Interviewer: A tryptophan at the end of a helix, just ahead of a loop of glycine, serines and acidic residues, marks this site on a DUF6559 family protein from Shewanella. The binder is a nanobody, and numbering runs sequentially along each chain.

The target sequence is: YMYMEGTTMLVRMMKNRAIKAFAKKLPKFLVVSWGSSDEYSPGQVNKAIAETGCNAAYVHYAYAMFCSEDRFNEVCNADYAELKGEIGDLCFGGNSSFSSSDFSVSTDSHSFGDSGYTD

The starting nanobody is: QVQLVESGGGLVQPGGSLRLSCVASGFTVRTSHVNWFRQAPGKEREFVAGVVKGTGSTYYADSVKGRFTVSRDDAKNTVYLQMNSLKPEDTGVYYCKRSASGRSGNLWGQGTQVTVSS

This is the structural model for those sequences.
């Protein structure tokens, strides 16, 4: 850690920024495109990244956030459990047992129809 | 023995209303993602509205916001779609879908026809 330079801190900042952007932007696109779900396919995640302008260089994190472990392992050699841990630390206070629906956007329905939370 | 059954479709004039029901059997709607889709002739199915598992937060396609309301009745194990201010472009077969874990776990209802015509 004492040998870290500004470049290493910048790379970690860019990674964390990409993960947070996935958490903020991808859930709504996934939900309004394919409905709410506990998981999405890698192809759906790729489309969501492209359409929201998120950084595809970090796509392995998006797969870990939104795909099942089996689907993740089909497209990715990264360590699923390690990535889930990193996401949990950054987004959920250390909880790595989240699913794609834990990123769902609250849509307090302000449309003119009756809607919103029912419980 | 797991199924979804839609009902409430029909023929209605522009500006009219319909209420669709999606009754679930063999699973609990509160703990599931249940979404409404529709399919117009010659087009692919498109998302309409849905209810998030657990929280019950709702979300809508832009084309129906302000006109349609989705709700969930946990006691009746049913999801509703209230459709107001209907337009001819809302015509199609309306399906409810449960998204399940795994590649083969998705469940579709049989669909109910909605026709909006003068």
């Amino acid at each position: 850690y004492m040998y870290m330079e500004g470049t290493t801190m910048l790379v970690r900042m860019m990674k964390n920024r990409a993960i947070k952007a996935f958490a903020k932007k991808l859930p709504k696109f996934l939900v309004v495109s394919w409905g709410s779900s506990d998981e999405y396919s890698p192809g759906q995640v790729n489309k969501a990244i492209a359409e929201t302008g998120c950084n595809a260089a970090y796509v392995h994190y998006a797969y870990a956030m939104f795909c099942s472990e089996d689907r993740f392992n089909e497209v990715c050699n990264a360590d699923y459990a390690e990535l889930k841990g990193e996401i949990g630390d950054l987004c959920f206070g250390g909880n790595s047992s989240f699913s794609s629906s834990d990123f769902s956007v609250s849509t307090d329905s302000h449309s003119f129809g009756d809607s919103g939370y029912t419980d | 023995q797991v199924q979804l059954v839609e009902s409430g479709g029909g023929l209605v004039q522009p500006g009219g209303s319909l209420r669709l029901s999606c009754v679930a059997s063999g699973f609990t709607v509160r703990t599931s993602h249940v979404n409404w889709f529709r399919q117009a002739p010659g087009k692919e199915r498109e998302f309409v509205a849905g209810v998030v598992k657990g929280t019950g937060s709702t979300y809508y396609a832009d084309s129906v916001k302000g006109r349609f309301t989705v709700s969930r009745d946990d006691a009746k194990n049913t999801v509703y779609l209230q459709m107001n201010s209907l337009k001819p472009e809302d015509t199609g077969v309306y399906y409810c879908k449960r998204s399940a874990s795994g590649r083969s776990g998705n469940l579709w209802g049989q669909g109910t026809q909605v026709t909006v015509s003068s």

How do they meet?

Designer: All the structures and outcomes here are computed predictions, and none is measured. The binder's framework Phe37 rests against that tryptophan, target Trp34. In CDR1, His33 and Asn35 hydrogen-bond to target Ser36, while Lys53 in CDR2 forms a salt bridge with target Asp38.

Interviewer: What does N106D do in the binder's CDR3?

Designer: It scores above the start and becomes the parent sequence. Neither asparagine nor aspartate makes a lasting target contact here. The pose shifts, bringing binder Tyr59 against target Ser104 and letting binder Lys97 hydrogen-bond to the backbone of target Trp34, so the benefit appears indirect.

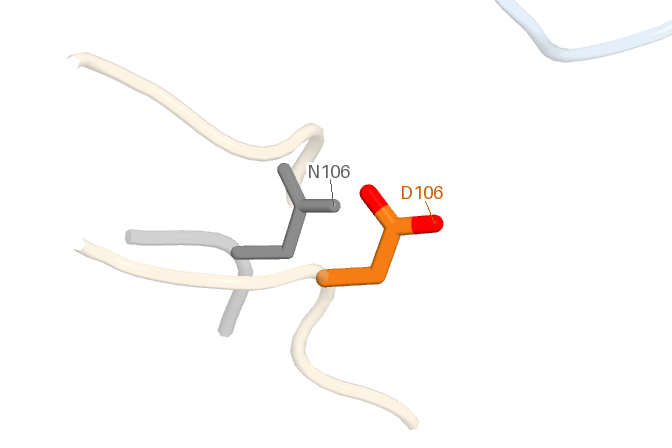
N106D is shown with the old side chain gray and the new one orange; target residues, blue in close-ups, are too distant to appear. Throughout, dashed lines are the polar contacts of just the one model drawn; a bond that most other predictions lack is treated as absent in the text.

Interviewer: And K97R, in the same loop?

Designer: It is predicted to be neutral, so Lys97 stays. Arginine makes the same hydrogen bond to the backbone of target Trp34, suggesting that either long, positive donor serves. Binder Ser101 gains a bond to target Asp38, with no evident benefit.

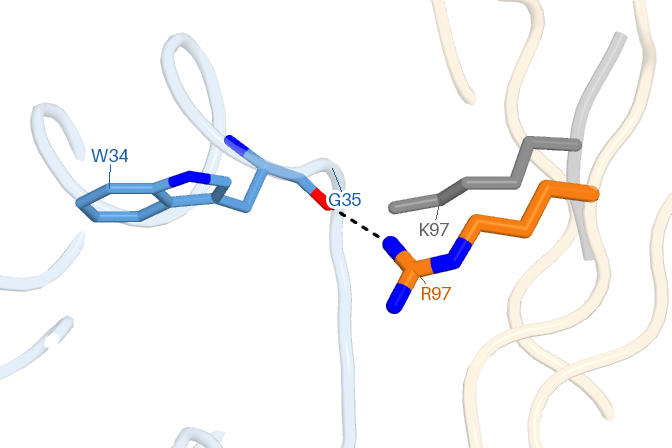
K97R is shown with target Trp34 and Gly35.

Interviewer: How does H33N/T58I fare?

Designer: It is predicted to be beneficial, and both substitutions are carried forward. The smaller Asn33 keeps histidine's hydrogen bonds to target Ser36 and Asp38, while position 58 in CDR2 has no stable contact before or after. In the shifted pose, binder Asn35, Val51 and Val52 gain contacts with target Ser36. The target loop may nestle in more closely, but neither substitution can take the credit alone.

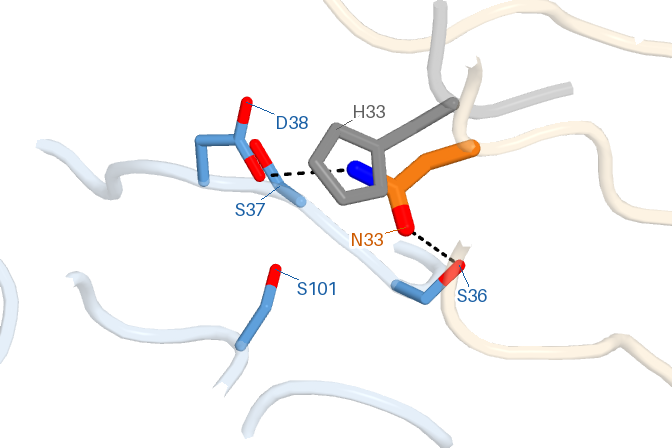
H33N is shown with target Ser36, Ser37, Asp38 and Ser101.

Interviewer: What about R30W/T55P/Y59F, across CDR1 and CDR2?

Designer: It scores about level with the parent sequence and is not kept. Binder Arg30 and Thr55 only graze target Phe112. Trp30 finds no steady partner, while Pro55 gains a backbone hydrogen bond with target Ser106. Phe59 lies against target Lys28, Val31 and Ser104 as tyrosine does, so the hydroxyl seems dispensable.

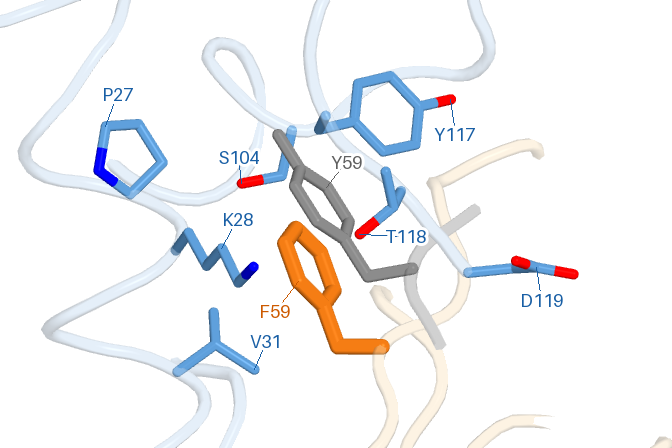
Y59F is shown with target residues including Lys28, Val31 and Ser104.

Interviewer: What happens with V34Q/Y59H/S104D, one substitution in each CDR?

Designer: This variant scores above the parent sequence and replaces it. His59 keeps the contact with target Val31, trades target Lys28 and Ser104 for Ser36 and Val105, and hydrogen-bonds to that serine. A compact polar ring plausibly suits a hydroxyl flanked by valines. Binder Asn33 also moves a hydrogen bond from target Ser36 to Ser37 and reaches the Asp38 backbone. Binder positions 34 and 104 have no persistent contacts either way, but may still contribute.

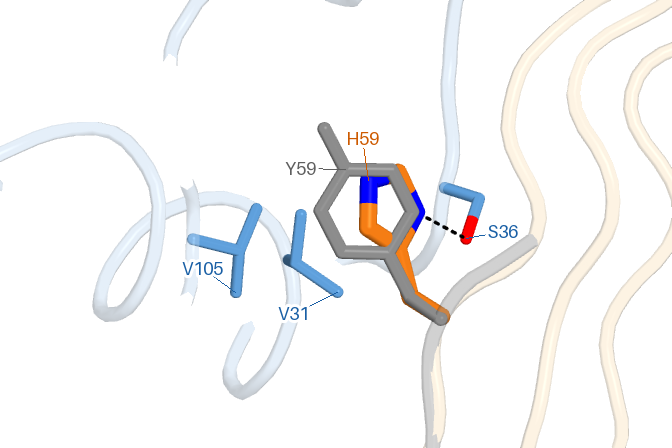
Y59H is shown with target Val31, Ser36 and Val105, the old binder overlaid on the new pose.

Interviewer: How about N35L/S57T/S99L?

Designer: It scores far below the parent sequence, which stands. The variant cannot be placed reliably, so its contacts are unknown. Binder Asn35, Ser57 and Ser99 originally hydrogen-bond to the target backbone at Ser36, Ser101 and Trp34, respectively. Leucine side chains cannot make such bonds, which may be part of the cost.

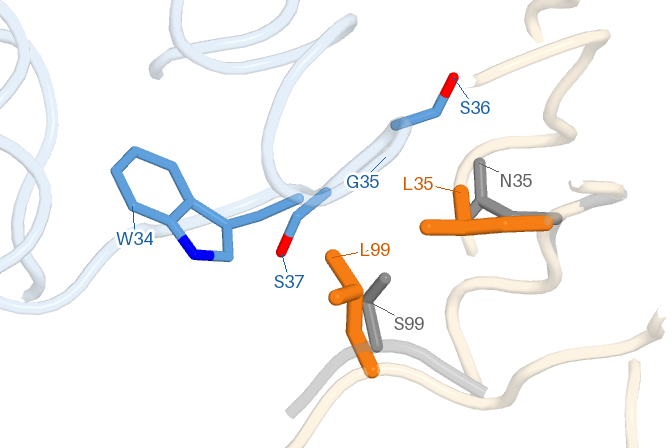
S99L and N35L are overlaid on the earlier pose beside target Trp34 through Ser37.

Interviewer: What comes of H59Q/G102H?

Designer: The pair is predicted to be strongly deleterious and is dropped. Gln59 still touches target Val31 but loses Ser36 and Val105. In CDR3, His102 preserves glycine's backbone bond to target Glu39 and adds contact with target Asp70. The missing ring at binder position 59 is a plausible cause, though the effects are not separated.

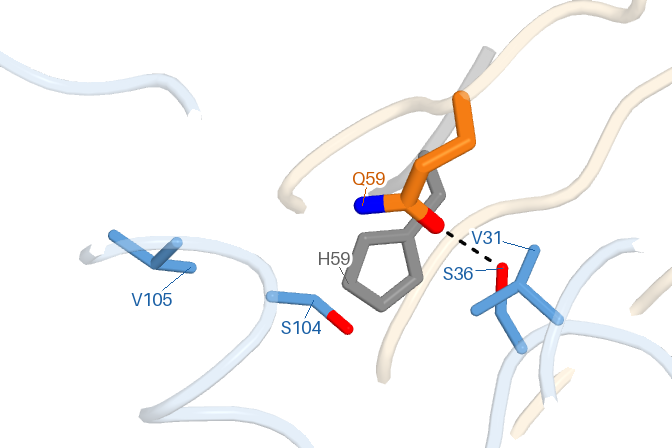
H59Q is shown with target Val31, Ser36, Ser104 and Val105.

Interviewer: And N33D/S57A/S99G?

Designer: It scores below the parent sequence and is set aside. In a different pose, Asp33 hydrogen-bonds to target Ser36 and Ser101 but puts a negative charge near target Asp38, asparagine's former partner. Ala57 and Gly99 lose the serines' bonds to the target backbone. Both repulsion and the missing hydroxyls could contribute.

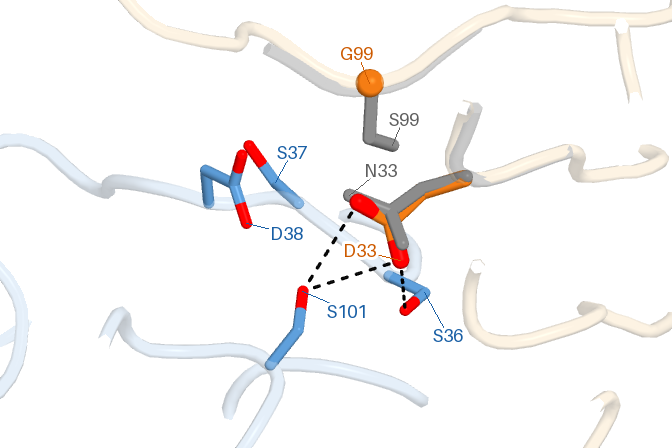
N33D and S99G are shown with target Ser36, Ser37, Asp38 and Ser101, the old binder overlaid on the new pose.

Interviewer: What does S57V do by itself in CDR2?

Designer: It scores far below the parent sequence, so serine stays. Valine exchanges the hydrogen bond to the backbone of target Ser101 for contact with target Ser104 and Val105. The pose shifts, and binder Asn33 loses its bonds to target Ser37 and the Asp38 backbone. A branched, nonpolar side chain seems a poor replacement for a small hydroxyl here.

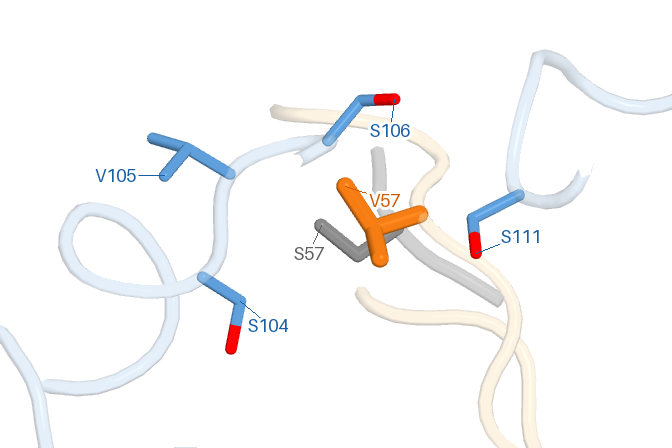
S57V is shown with target Ser104, Val105, Ser106 and Ser111, the old binder overlaid on the new pose.

Interviewer: And S99D by itself in CDR3?

Designer: That substitution is predicted to be strongly deleterious and is not kept. The bond to the backbone of target Trp34 disappears, and aspartate only brushes target Ser36 and Ser37. Binder Ser101 also loses its bonds to target Asp38 and Glu39. A carboxylate cannot donate a hydrogen bond as serine does, and its charge probably sits badly beside this acidic loop.

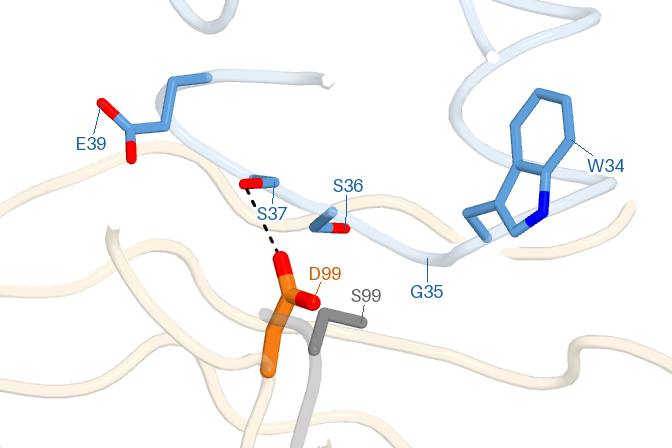
S99D is shown with target Trp34 through Ser37 and Glu39.

Interviewer: Where does N35D, in CDR1, land?

Designer: It scores far below the parent sequence, so asparagine remains. Asp35 still hydrogen-bonds to target Ser36 but loses contact with Gly35. As the pose shifts, binder Phe37 leaves target Trp34, and binder Asn33 loses its bond to target Ser37. Since the shape hardly changes, the added charge or missing amide donor is the likely cause.

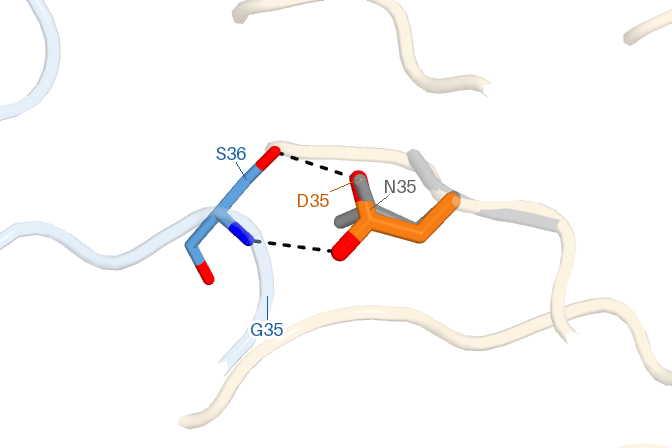
N35D is shown with target Gly35 and Ser36, the old binder overlaid on the new pose.

Interviewer: What is predicted for N33L/G50A/H59M?

Designer: A strongly deleterious effect, leaving the parent sequence unchanged. Leu33 lies along target Ser36 through Asp38 without asparagine's hydrogen bonds. Met59 touches target Val31 and Ser104 but lacks the bond to Ser36, which Ala50, like glycine, only skims. Nonpolar contact apparently cannot stand in for polar bonding along this loop, though the substitutions are not separated.

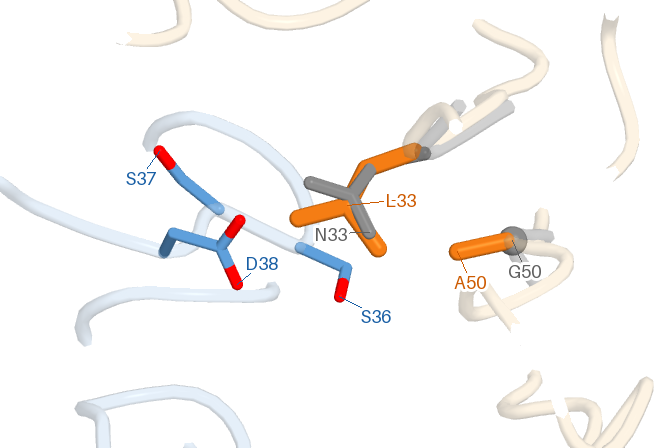
N33L and G50A are shown with target Ser36, Ser37 and Asp38, the old binder overlaid on the new pose.

Interviewer: How does N33H/H59Y/S99D compare?

Designer: It scores far below the parent sequence and is dropped. His33 still bonds to target Asp38, with Ser36 replacing Ser37 as a bonding partner. Tyr59 retains only target Val31, and Asp99 loses the bond to the backbone of target Trp34. S99D is very costly alone, so this says little about the two restored residues.

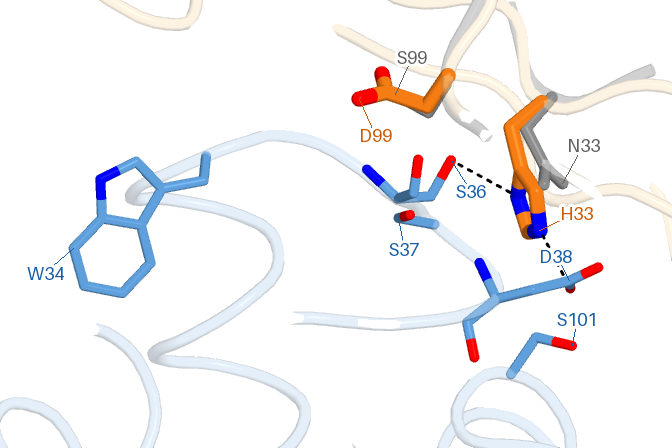
N33H and S99D are shown with target residues including Trp34, Ser36 and Asp38, the old binder overlaid on the new pose.

Interviewer: What about T31K/S57R/H59Y?

Designer: It is predicted to be strongly deleterious, and nothing carries forward. Position 31 in CDR1 has no regular target partner in either form. Arg57 loses the bond to the backbone of target Ser101, and Tyr59 gives up target Ser36 and Val105 for Lys28 and Ser104. The shift also brings binder Lys65 near target Lys28, a potentially repulsive pairing.

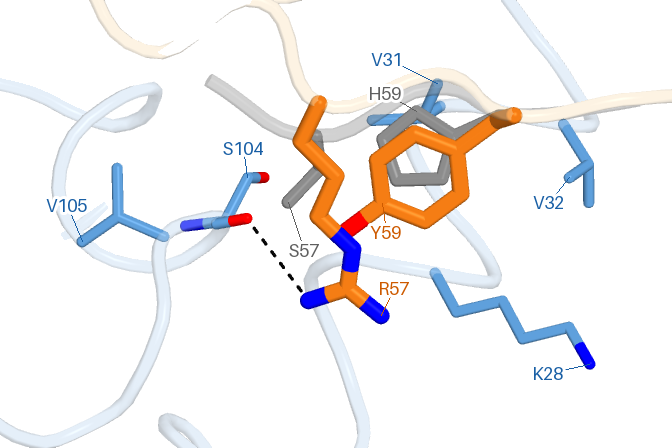
H59Y and S57R are shown with target residues including Lys28, Val31 and Ser104, the old binder overlaid on the new pose.

Interviewer: And N35Y/K97R/A100L?

Designer: This variant scores far below the parent sequence and is discarded. No dependable arrangement emerges. K97R is neutral alone in an earlier background, and binder Ala100 has only glancing contact with target Ser37 and Glu39. Suspicion therefore falls on tyrosine's bulk where Asn35 fits against target Gly35 and Ser36, but that is an inference.

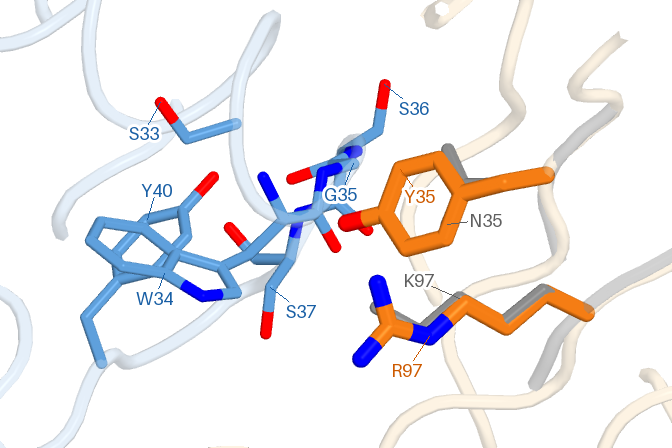
N35Y and K97R are overlaid on the earlier pose beside target Ser33 through Ser37 and Tyr40.

Interviewer: What does V51P/S99D/G102D do?

Designer: It is predicted to be strongly deleterious, so the parent sequence holds. Its placement is too uncertain to read contacts from. S99D could suffice to explain this. In addition, Asp102 puts an acid where glycine's backbone bonds to target Glu39, and Pro51 may distort CDR2 where valine lightly touches target Ser36.

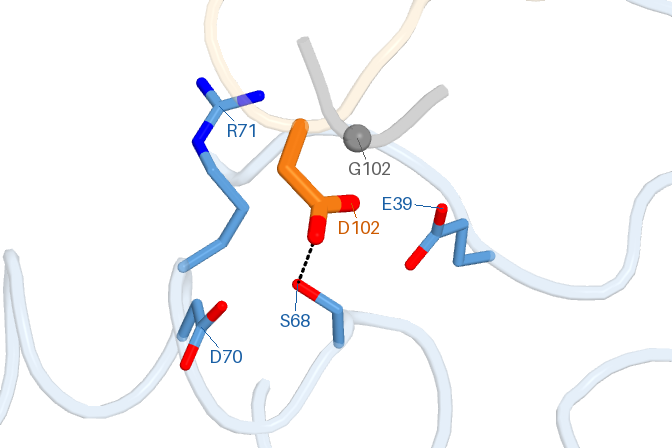
G102D is shown with target Glu39, Ser68, Asp70 and Arg71.

Interviewer: How does N35Y/V52T/S101A fare?

Designer: It scores far below the parent sequence and is not adopted. There is no trustworthy pose, so only the old contacts offer clues. Besides replacing Asn35, it adds polarity at binder Val52, which sits against target Ser36 through Asp38 and target Ser101. It also removes the hydroxyl of binder Ser101, a partner of target Asp38 and Glu39. Any of these could matter.

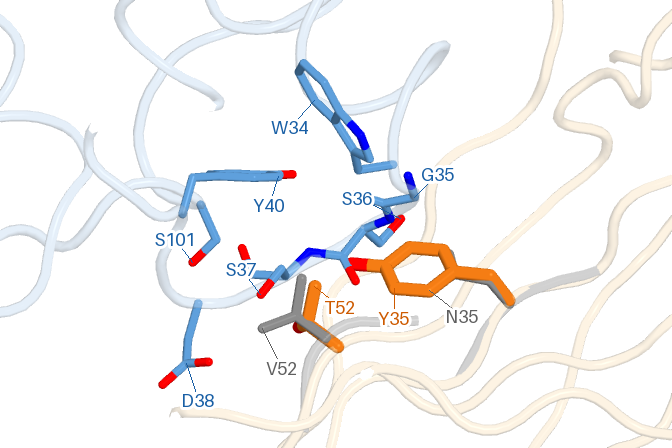
N35Y and V52T are overlaid on the earlier pose beside target Trp34 through Asp38, Tyr40 and Ser101.

Interviewer: What happens with H59L/A100T?

Designer: The pair is predicted to be strongly deleterious and is left behind. Leu59 keeps target Val31 but loses Val105 and the Ser36 hydrogen bond, while Thr100 stays as peripheral as alanine. In the shifted pose, binder Asp62 loses its salt bridge to target Lys28, and binder Arg103 approaches target Arg71. Lost bonding and poorer charge pairing may both count.

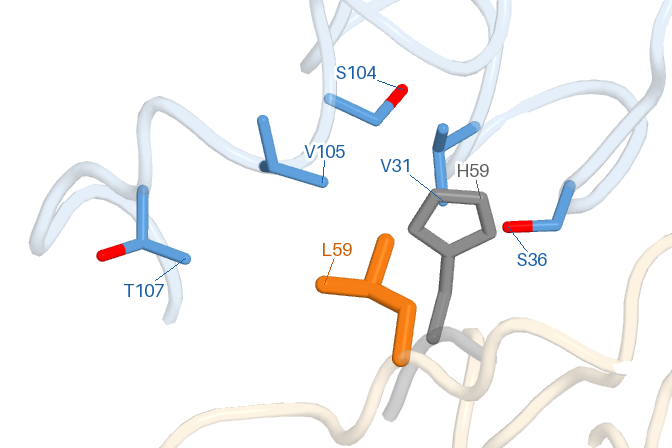
H59L is shown with target Val31, Ser36, Ser104, Val105 and Thr107.

Interviewer: And G50K, in CDR2?

Designer: It scores far below the parent sequence, so glycine stays. The variant has no reliable binding geometry. Binder Gly50 lies just within reach of target Ser36, and a long, charged side chain probably takes up room that the target loop needs.

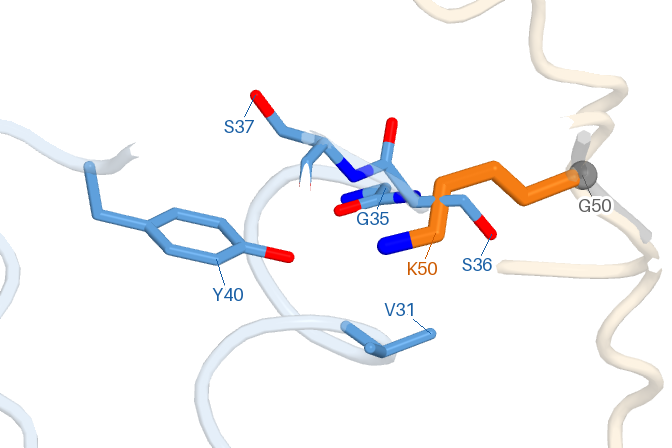
G50K is overlaid on the earlier pose beside target Val31, Gly35, Ser36, Ser37 and Tyr40.

Interviewer: Which design is best overall?

Designer: The one carrying H33N/V34Q/T58I/Y59H/S104D/N106D. It scores far above the start, and its interface is predicted with confidence.

Its sequence is: QVQLVESGGGLVQPGGSLRLSCVASGFTVRTSNQNWFRQAPGKEREFVAGVVKGTGSIHYADSVKGRFTVSRDDAKNTVYLQMNSLKPEDTGVYYCKRSASGRDGDLWGQGTQVTVSS

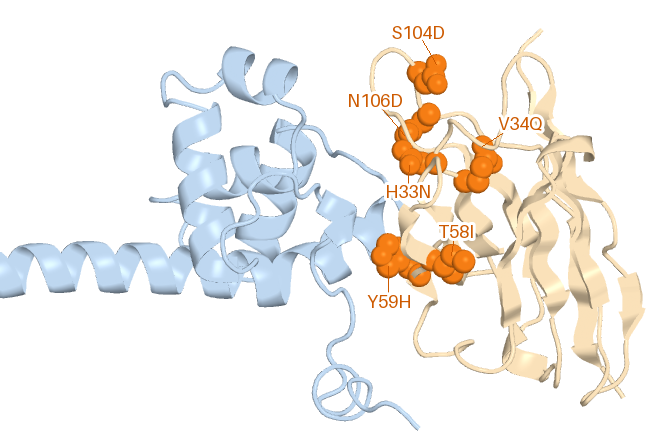
The final complex shows the target in pale blue and the binder in pale orange, with side chains that differ from the start as orange spheres.

Interviewer: So what does this target want from a binder?

Designer: The predictions favor compact polar side chains that hydrogen-bond to the target, especially from Trp34 to Glu39 and often through its backbone. Single substitutions best support binder Asn35 at target Ser36, binder Ser99 at target Trp34 and binder Ser57 at target Ser101, with binder Gly50 apparently leaving room. Binder Asn33 and His59 are also favored, though they change only in combinations. Binder position 97 accepts lysine or arginine.

Around these, binder Phe37, Phe47 and Val52 supply nonpolar contact with the helix end and loop. Binder Lys53 and Asp62 pair with target Asp38 and Lys28, respectively, while binder Ser101 and Gly102 engage target Glu39.

The predictions disfavor aspartate at binder positions 35 and 99, and probably 33, as well as bulk at 35 or 50. They also favor keeping the hydrogen-bonding side chains at 33, 35, 57, 59 and 99 over exchanging them for nonpolar ones, even when the replacement still touches the target.